# Designing a minibinder for an S-adenosyl-L-methionine methyltransferase

The target is an S-adenosyl-L-methionine methyltransferase from Pseudomonadota.

Target sequence: MTRLDSAIRRLTAQRDLLDWATSRISPQGLVLELGLGNGRTYDHLRSRLPGREIYVFERSPAAHPDCIPPDPYLLVGDVFEALPRFIERFGSGCAALVHTDIGSGDEEANRQLARRLAPLLENLLQPGGLLLADRAFELACCKDISSETGVAEGRYFVYRR

Starting binder: MLAEELREAIKELKEGAEVVDDGILVLQVGGYIQRIWVVAPESLPPERRREIIQNALRVARAILERLREEERRAR

In silico complex, binder last:
Amino acid sequence: MTRLDSAIRRLTAQRDLLDWATSRISPQGLVLELGLGNGRTYDHLRSRLPGREIYVFERSPAAHPDCIPPDPYLLVGDVFEALPRFIERFGSGCAALVHTDIGSGDEEANRQLARRLAPLLENLLQPGGLLLADRAFELACCKDISSETGVAEGRYFVYRR
Amino acid sequence: MLAEELREAIKELKEGAEVVDDGILVLQVGGYIQRIWVVAPESLPPERRREIIQNALRVARAILERLREEERRAR
């Protein structure tokens, strides 16, 4: 399998998972995008959820104007500071959907990030809310439902509160 | 305090930026508007707070440039 083939499979799975989730989330609750990158998944989310408020969290956003989505709120800061502040303002259980794509190439750092982030994610999700993740999380209050999506790529995970 | 730090920092942006609430930066050119929530709590070391504010200014400058271009096209 070539590097190009691998990238196409990953992006296809990501898109298909976003489509699966956005067709099933409650109309109540916020949508959170953790990590902006080049804006590609945010752009897809807003196309599937017209009129929905989508909050984007990014520590070091790209400066190029075309990479910055117009409206929604962009939260500039580290998620470990931003998410507690967000929960304080909007309440625990405020999110119908959280999508996270903030890992790096350092697998051990990513595991530590996931462990630290897990309790914040559980606190954010409303009952029945969905977490879409680019890595596995250990979540005491959520069920891994990745197998129910029909998206059989092992790179993405889906959890329901 | 974050609001004061932001109001001082956005002076470099000249026009179109305003701080509302603690940490919300409103960027506006004519009828084009975008908001940024800057999260830099007092518990962070001063260097980390400055870094976050500088990241926010960098993206705010880029947003204002885009909004000015959109306004020019609408004329």

Every structure here, and every verdict on whether binding rises, falls or holds, is computed rather than measured.

## The binder's third strand and second helix

With I33V and I52T, does the binder become less sticky in the model? No, it becomes stickier, and both mutations carry forward. Strand position 33 makes no steady contact either way, while helix residue T52 rests against target V76, as the larger isoleucine did. Nearby, binder I36 shifts from target V76 to L74. These contacts don't explain the gain.

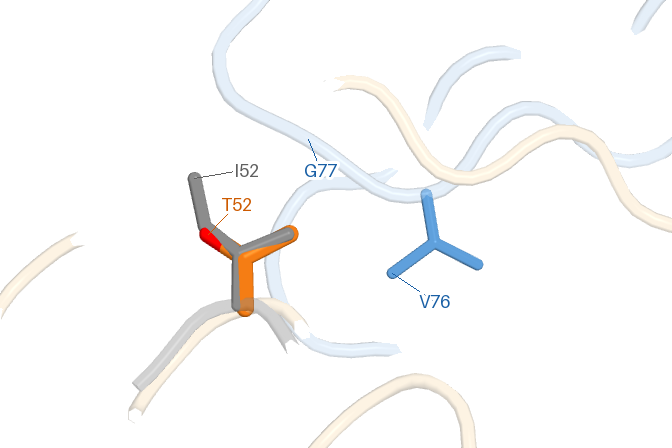
I52T beside target V76 and G77, with the old side chain gray, the new one orange and target residues blue. These views use one predicted model apiece and draw its polar contacts as dashes; some don't hold up in repeat predictions, and the text doesn't count them.

Which way does predicted affinity move with V38F, E51I and R66F? Sharply downward, and the model cannot place the mutant reliably. Binder V38 only grazed target V76, but E51 formed a salt bridge with target R59, and R66 hydrogen-bonded to the backbone of target I68 and P69. Hydrophobic side chains can supply neither link.

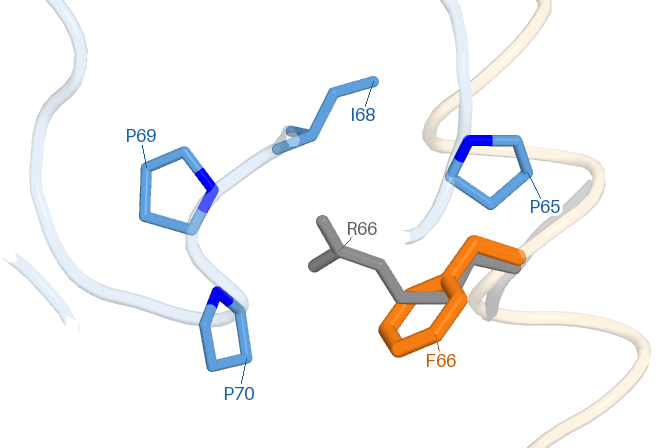
R66F, overlaid on the earlier pose, near target P65, I68, P69 and P70.

Would skipping the V38W, R58L and A62F mutant mean missing a better predicted binder? No, binding declines steeply, with no trustworthy pose. Leucine cannot reproduce the hydrogen bonds from binder R58 to target S60 and the P61 backbone. Large rings may also crowd the spots beside target V76 and A63.

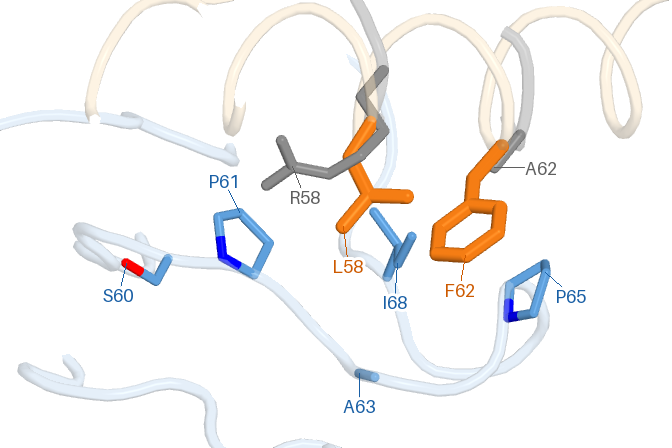
A62F and R58L near target S60, P61, A63, P65 and I68.

Are R35Q, L44Y and R58Q predicted to strengthen or weaken binding? To weaken it greatly, leaving the pose uncertain. Binder R35 lay against target Y73, and loop residue L44 against target E81. Glutamine at 58 is polar but may be too short to replace arginine's hydrogen bonds.

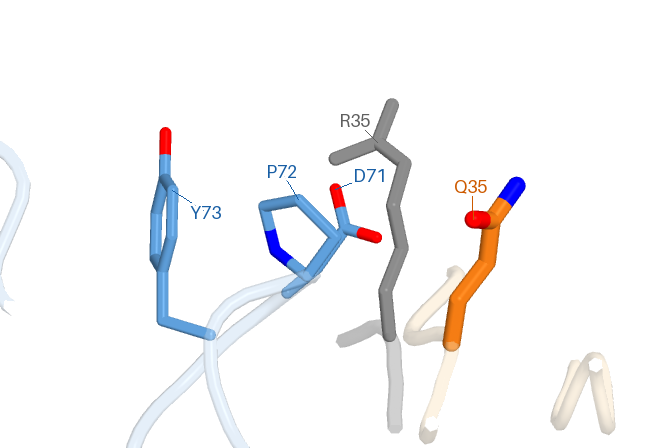
R35Q near target D71, P72 and Y73.

## The target's proline-rich loop and its surroundings

Is the predicted binder worse after L25I, Y32H and Q34Y than the best design so far? No, it binds better, and all three are kept. Binder positions 25 and 32 make no steady contact before or after. Y34 preserves glutamine's hydrogen bond to the target P69 backbone and adds packing along P69 through P72, while binder R35 gains a backbone bond to P72. Aromatic rings sit well against prolines, making Y34 the likeliest contributor, though it is not tested alone.

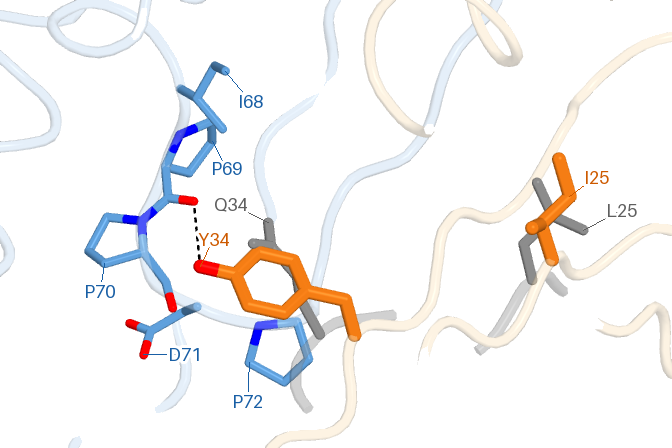
Q34Y and L25I, with target I68 through P72.

Would you expect a stronger or weaker binder from Y34H, L44K and E51Q? The prediction is weaker. H34 keeps the hydrogen bond to target P69, but its smaller ring covers less of the loop. K44 gains a salt bridge with target E81, while neutral Q51 loses the one with target R59.

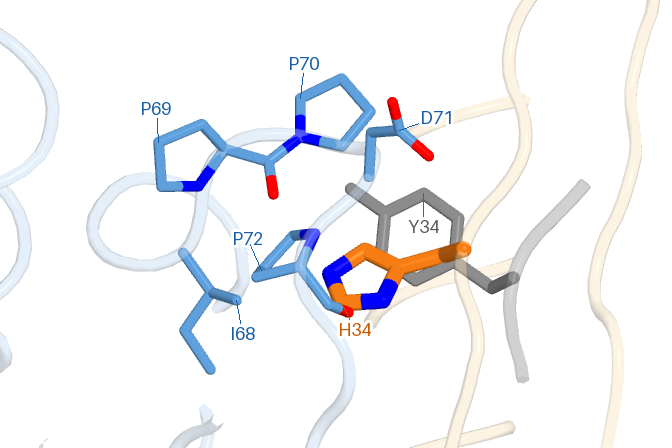
Y34H beside target I68 through P72.

Do R48E and L57V make the modelled binder less sticky? No, it is about equally sticky, so neither is adopted here. Reversing the charge at helix position 48 removes a salt bridge with target D78, which suggests that link is dispensable. Binder position 57 has no steady contact either way.

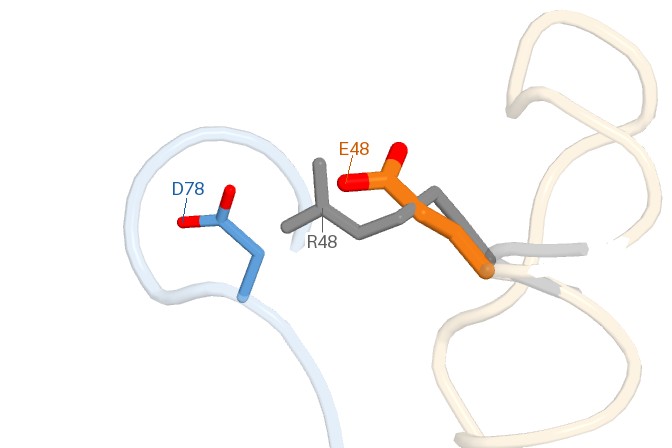
R48E near target D78.

Where does predicted affinity go with Y34Q, I36L and T52I? Far downward, with no dependable pose. Binder position 34 gives up the ring that covered the target's prolines, while 36 and 52 both change shape against target V76. Any of these could be responsible.

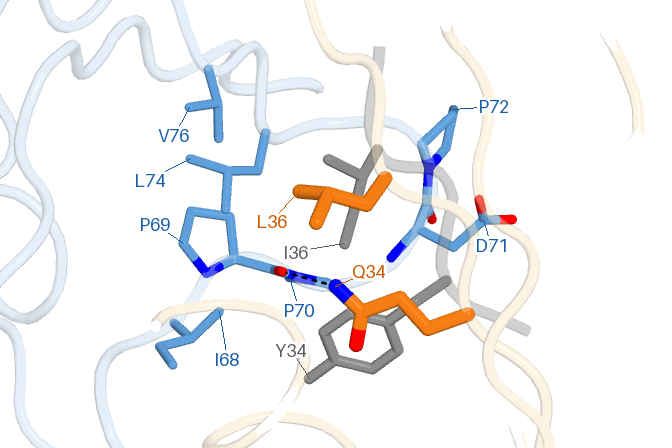
Y34Q and I36L near target I68 through P72, L74 and V76.

If we passed over I36A with R66K, would we miss a better predicted binder? No, binding falls heavily and the pose becomes unreliable. Alanine removes most of the side chain that binder I36 laid against target V76, possibly leaving a cavity. Binder R66 only skimmed the target loop, though its replacement may matter too.

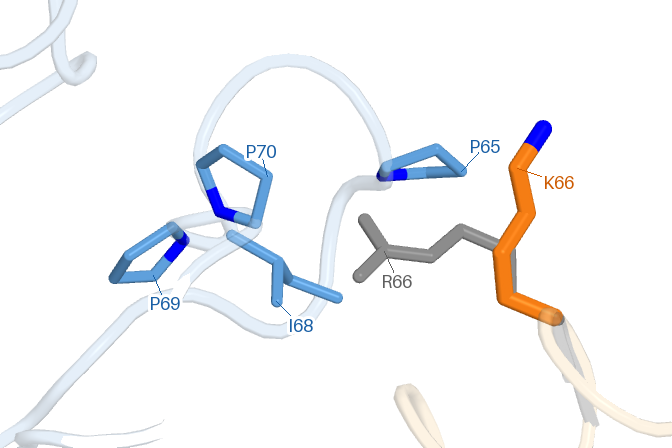
R66K, overlaid on the earlier pose, near target P65, I68, P69 and P70.

## Around target E81 and the binder's helices

Does the model expect V39L, L44R and E51Y to strengthen or weaken binding? To weaken it severely, with no convincing placement. Binder V39 paired its backbone with target V76 and nestled against E81 and A82, where leucine may fit poorly. The mutant also gives up L44 beside target E81 and the charge that paired with target R59.

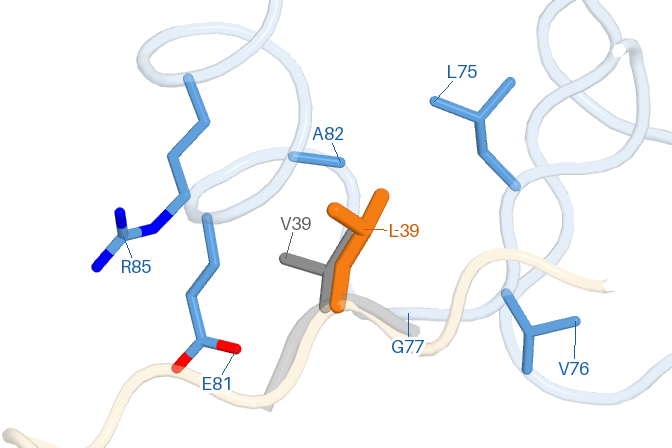
V39L near target L75, V76, G77, E81, A82 and R85.

Compared with the best design so far, is predicted binding worse after S43T, L44K and R58E? Yes, it is worse. Binder position 43 loses a faint touch on target E81, and K44 trades packing on that residue for a salt bridge. E58 loses arginine's hydrogen bonds to target S60 and P61, which the new bridge apparently cannot offset.

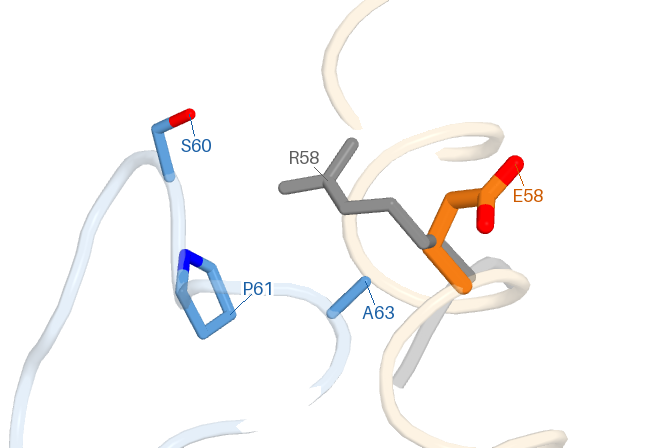
R58E near target S60, P61 and A63.

Would you call the L2Y, I10V and L57V mutant a stronger or weaker predicted binder? Stronger, and it becomes the best design so far. None of these helix positions contacts the target steadily, before or after, so the contacts offer no explanation. An effect on the binder's own fold is possible.

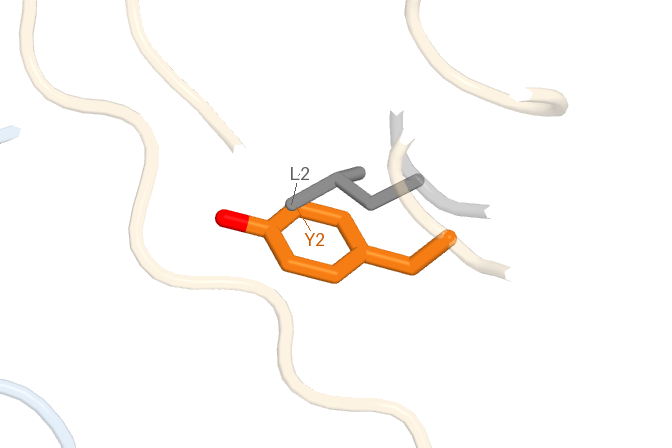
L2Y, with no target residue close enough to draw.

With L44Q, R58K and A62D, is the binder predicted to be less sticky? Yes, much less. Q44 adds a hydrogen bond to target E81, but K58 loses both of arginine's bonds to target S60 and P61, suggesting that positive charge alone is insufficient. D62 gives up alanine's close fit against target A63.

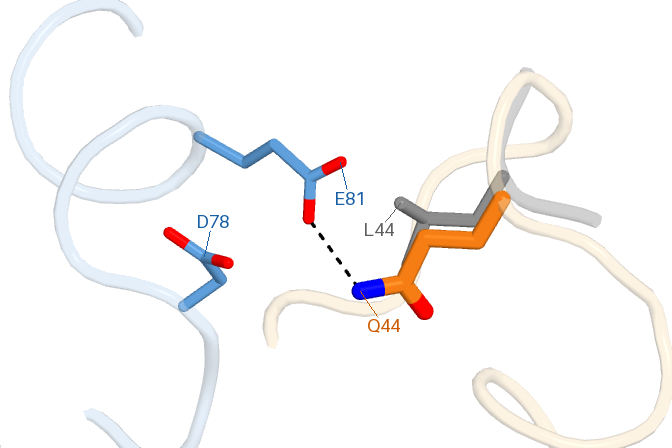
L44Q near target D78 and E81.

## The target's loops and strand edge

In which direction do Y34F, L44R and V59I move predicted affinity? Steeply downward. By now binder Y34 hydrogen-bonds to the backbones of both target P69 and D71, and F34, lacking the hydroxyl, keeps neither bond. R44 forms a salt bridge with target E81, and I59 touches target P61 and I68 as valine did. The bridge from binder E51 to target R59 also disappears.

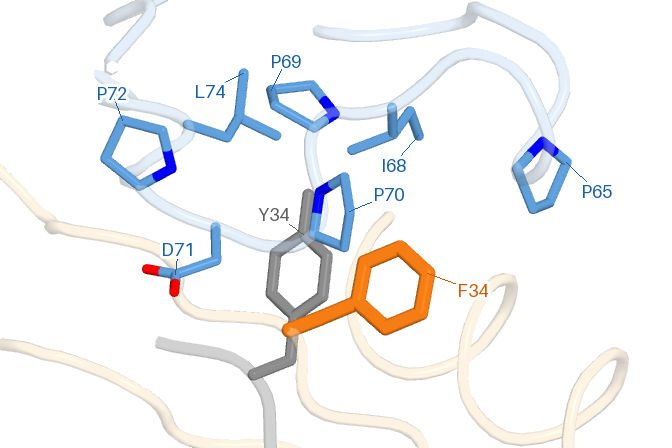
Y34F near target P65, I68 through P72, and L74.

Would leaving out V33R, Y34Q and T52I cost us a better predicted binder? No, this mutant fares far worse. R33 gains a salt bridge with target D71, and I52 touches target G77 as well as V76. Q34, however, loses the bond to the D71 backbone and the packing on P69 and P72, which may outweigh those additions.

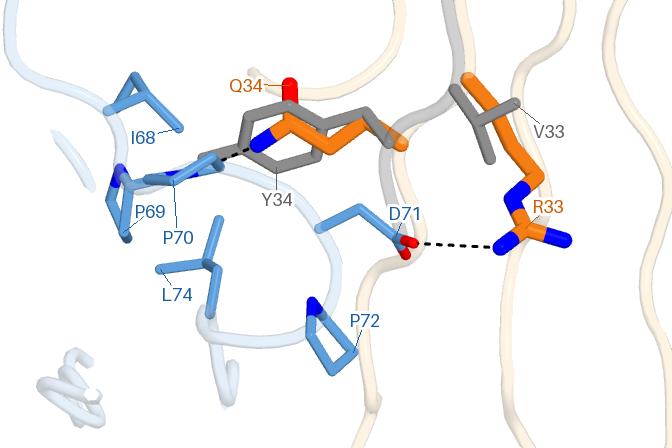
Y34Q and V33R near target I68 through P72 and L74.

Are E51K, A56Q and A62T predicted to tighten or loosen binding? To loosen it drastically, leaving the pose in doubt. K51 puts a positive charge where glutamate paired with target R59. The two binder alanines sat against target V76 and A63, where larger, polar side chains may not fit.

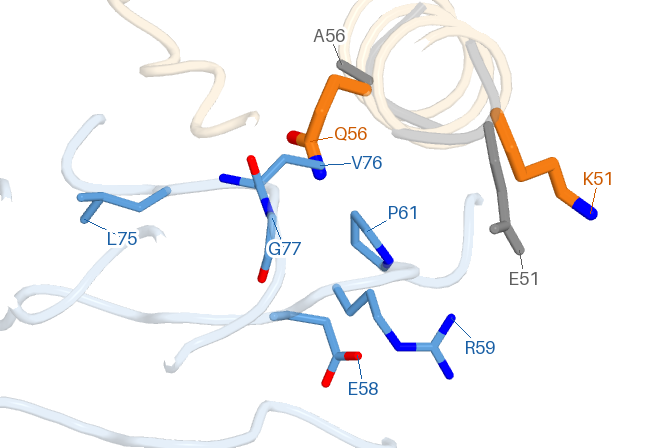
A56Q and E51K, overlaid on the earlier pose, near target E58, R59, P61 and L75 through G77.

Do S43G, E51D and R66A give a worse predicted binder than the best design so far? Yes, far worse. D51 keeps the negative charge but loses the bridge to target R59, probably because it is shorter. G43 and A66 lose only glancing contacts with the target.

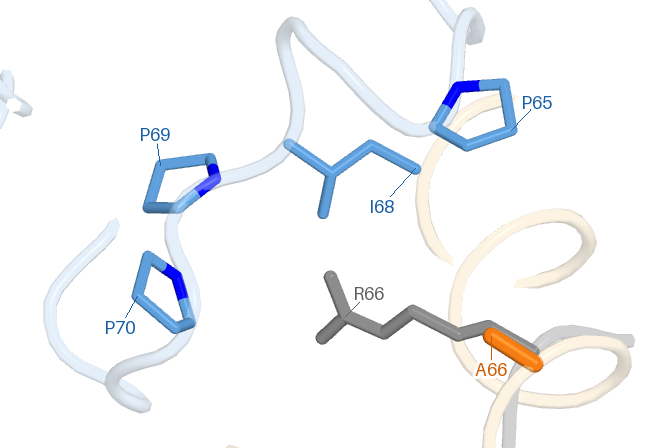
R66A near target P65, I68, P69 and P70.

Should we expect stronger or weaker binding with Y34F, W37I and N55T? The prediction is much weaker. F34 again lacks tyrosine's hydrogen bonds. I37 keeps the backbone pairing with target L74 and V76 but cannot reach F86 and R89 as tryptophan did. T55 loses asparagine's bond to the target R59 backbone, and binder E51 and R58 lose their polar links too.

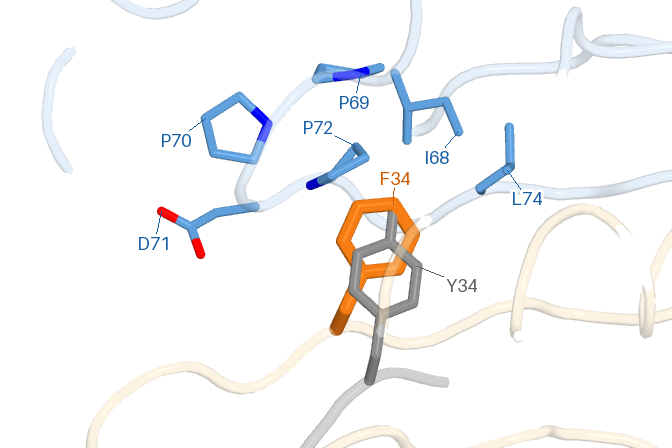
Y34F near target I68 through P72 and L74.

## What this target wants

The best design overall carries L2Y, I10V, L25I, Y32H, I33V, Q34Y, I52T and L57V. It is predicted to bind far better than the starting binder, with a confidently modelled interface.

Final binder: MYAEELREAVKELKEGAEVVDDGIIVLQVGGHVYRIWVVAPESLPPERRRETIQNAVRVARAILERLREEERRAR

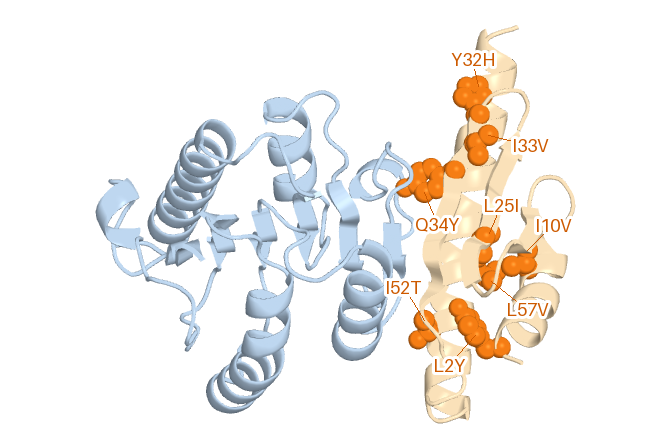
The final complex, with the target pale blue, the binder pale orange and side chains that differ from the start as orange spheres.

Because every mutant combines mutations, lessons about single positions are inferences. The predictions favor a binder strand that pairs with target L74 and V76 through the backbone of W37 and V39. Tryptophan's large ring reaches target L75, F86 and R89, while I36 packs against L74 and V76. At binder position 34 they favor tyrosine, which offers the proline-rich loop both a ring and a hydroxyl.

Along the binder's second helix, the predictions favor glutamate at 51 for target R59, asparagine at 55 for that residue's backbone, and arginine at 58 for target S60 and P61. Small side chains suit 52, 56 and 62, and hydrophobic V59 and I63 cover target I68.

They disfavor added bulk at binder positions 38 and 39, shrinking I36, and replacing R66, despite its light contact. They also favor keeping L44 against target E81: every mutant that replaces it fares worse, even when it gains a salt bridge.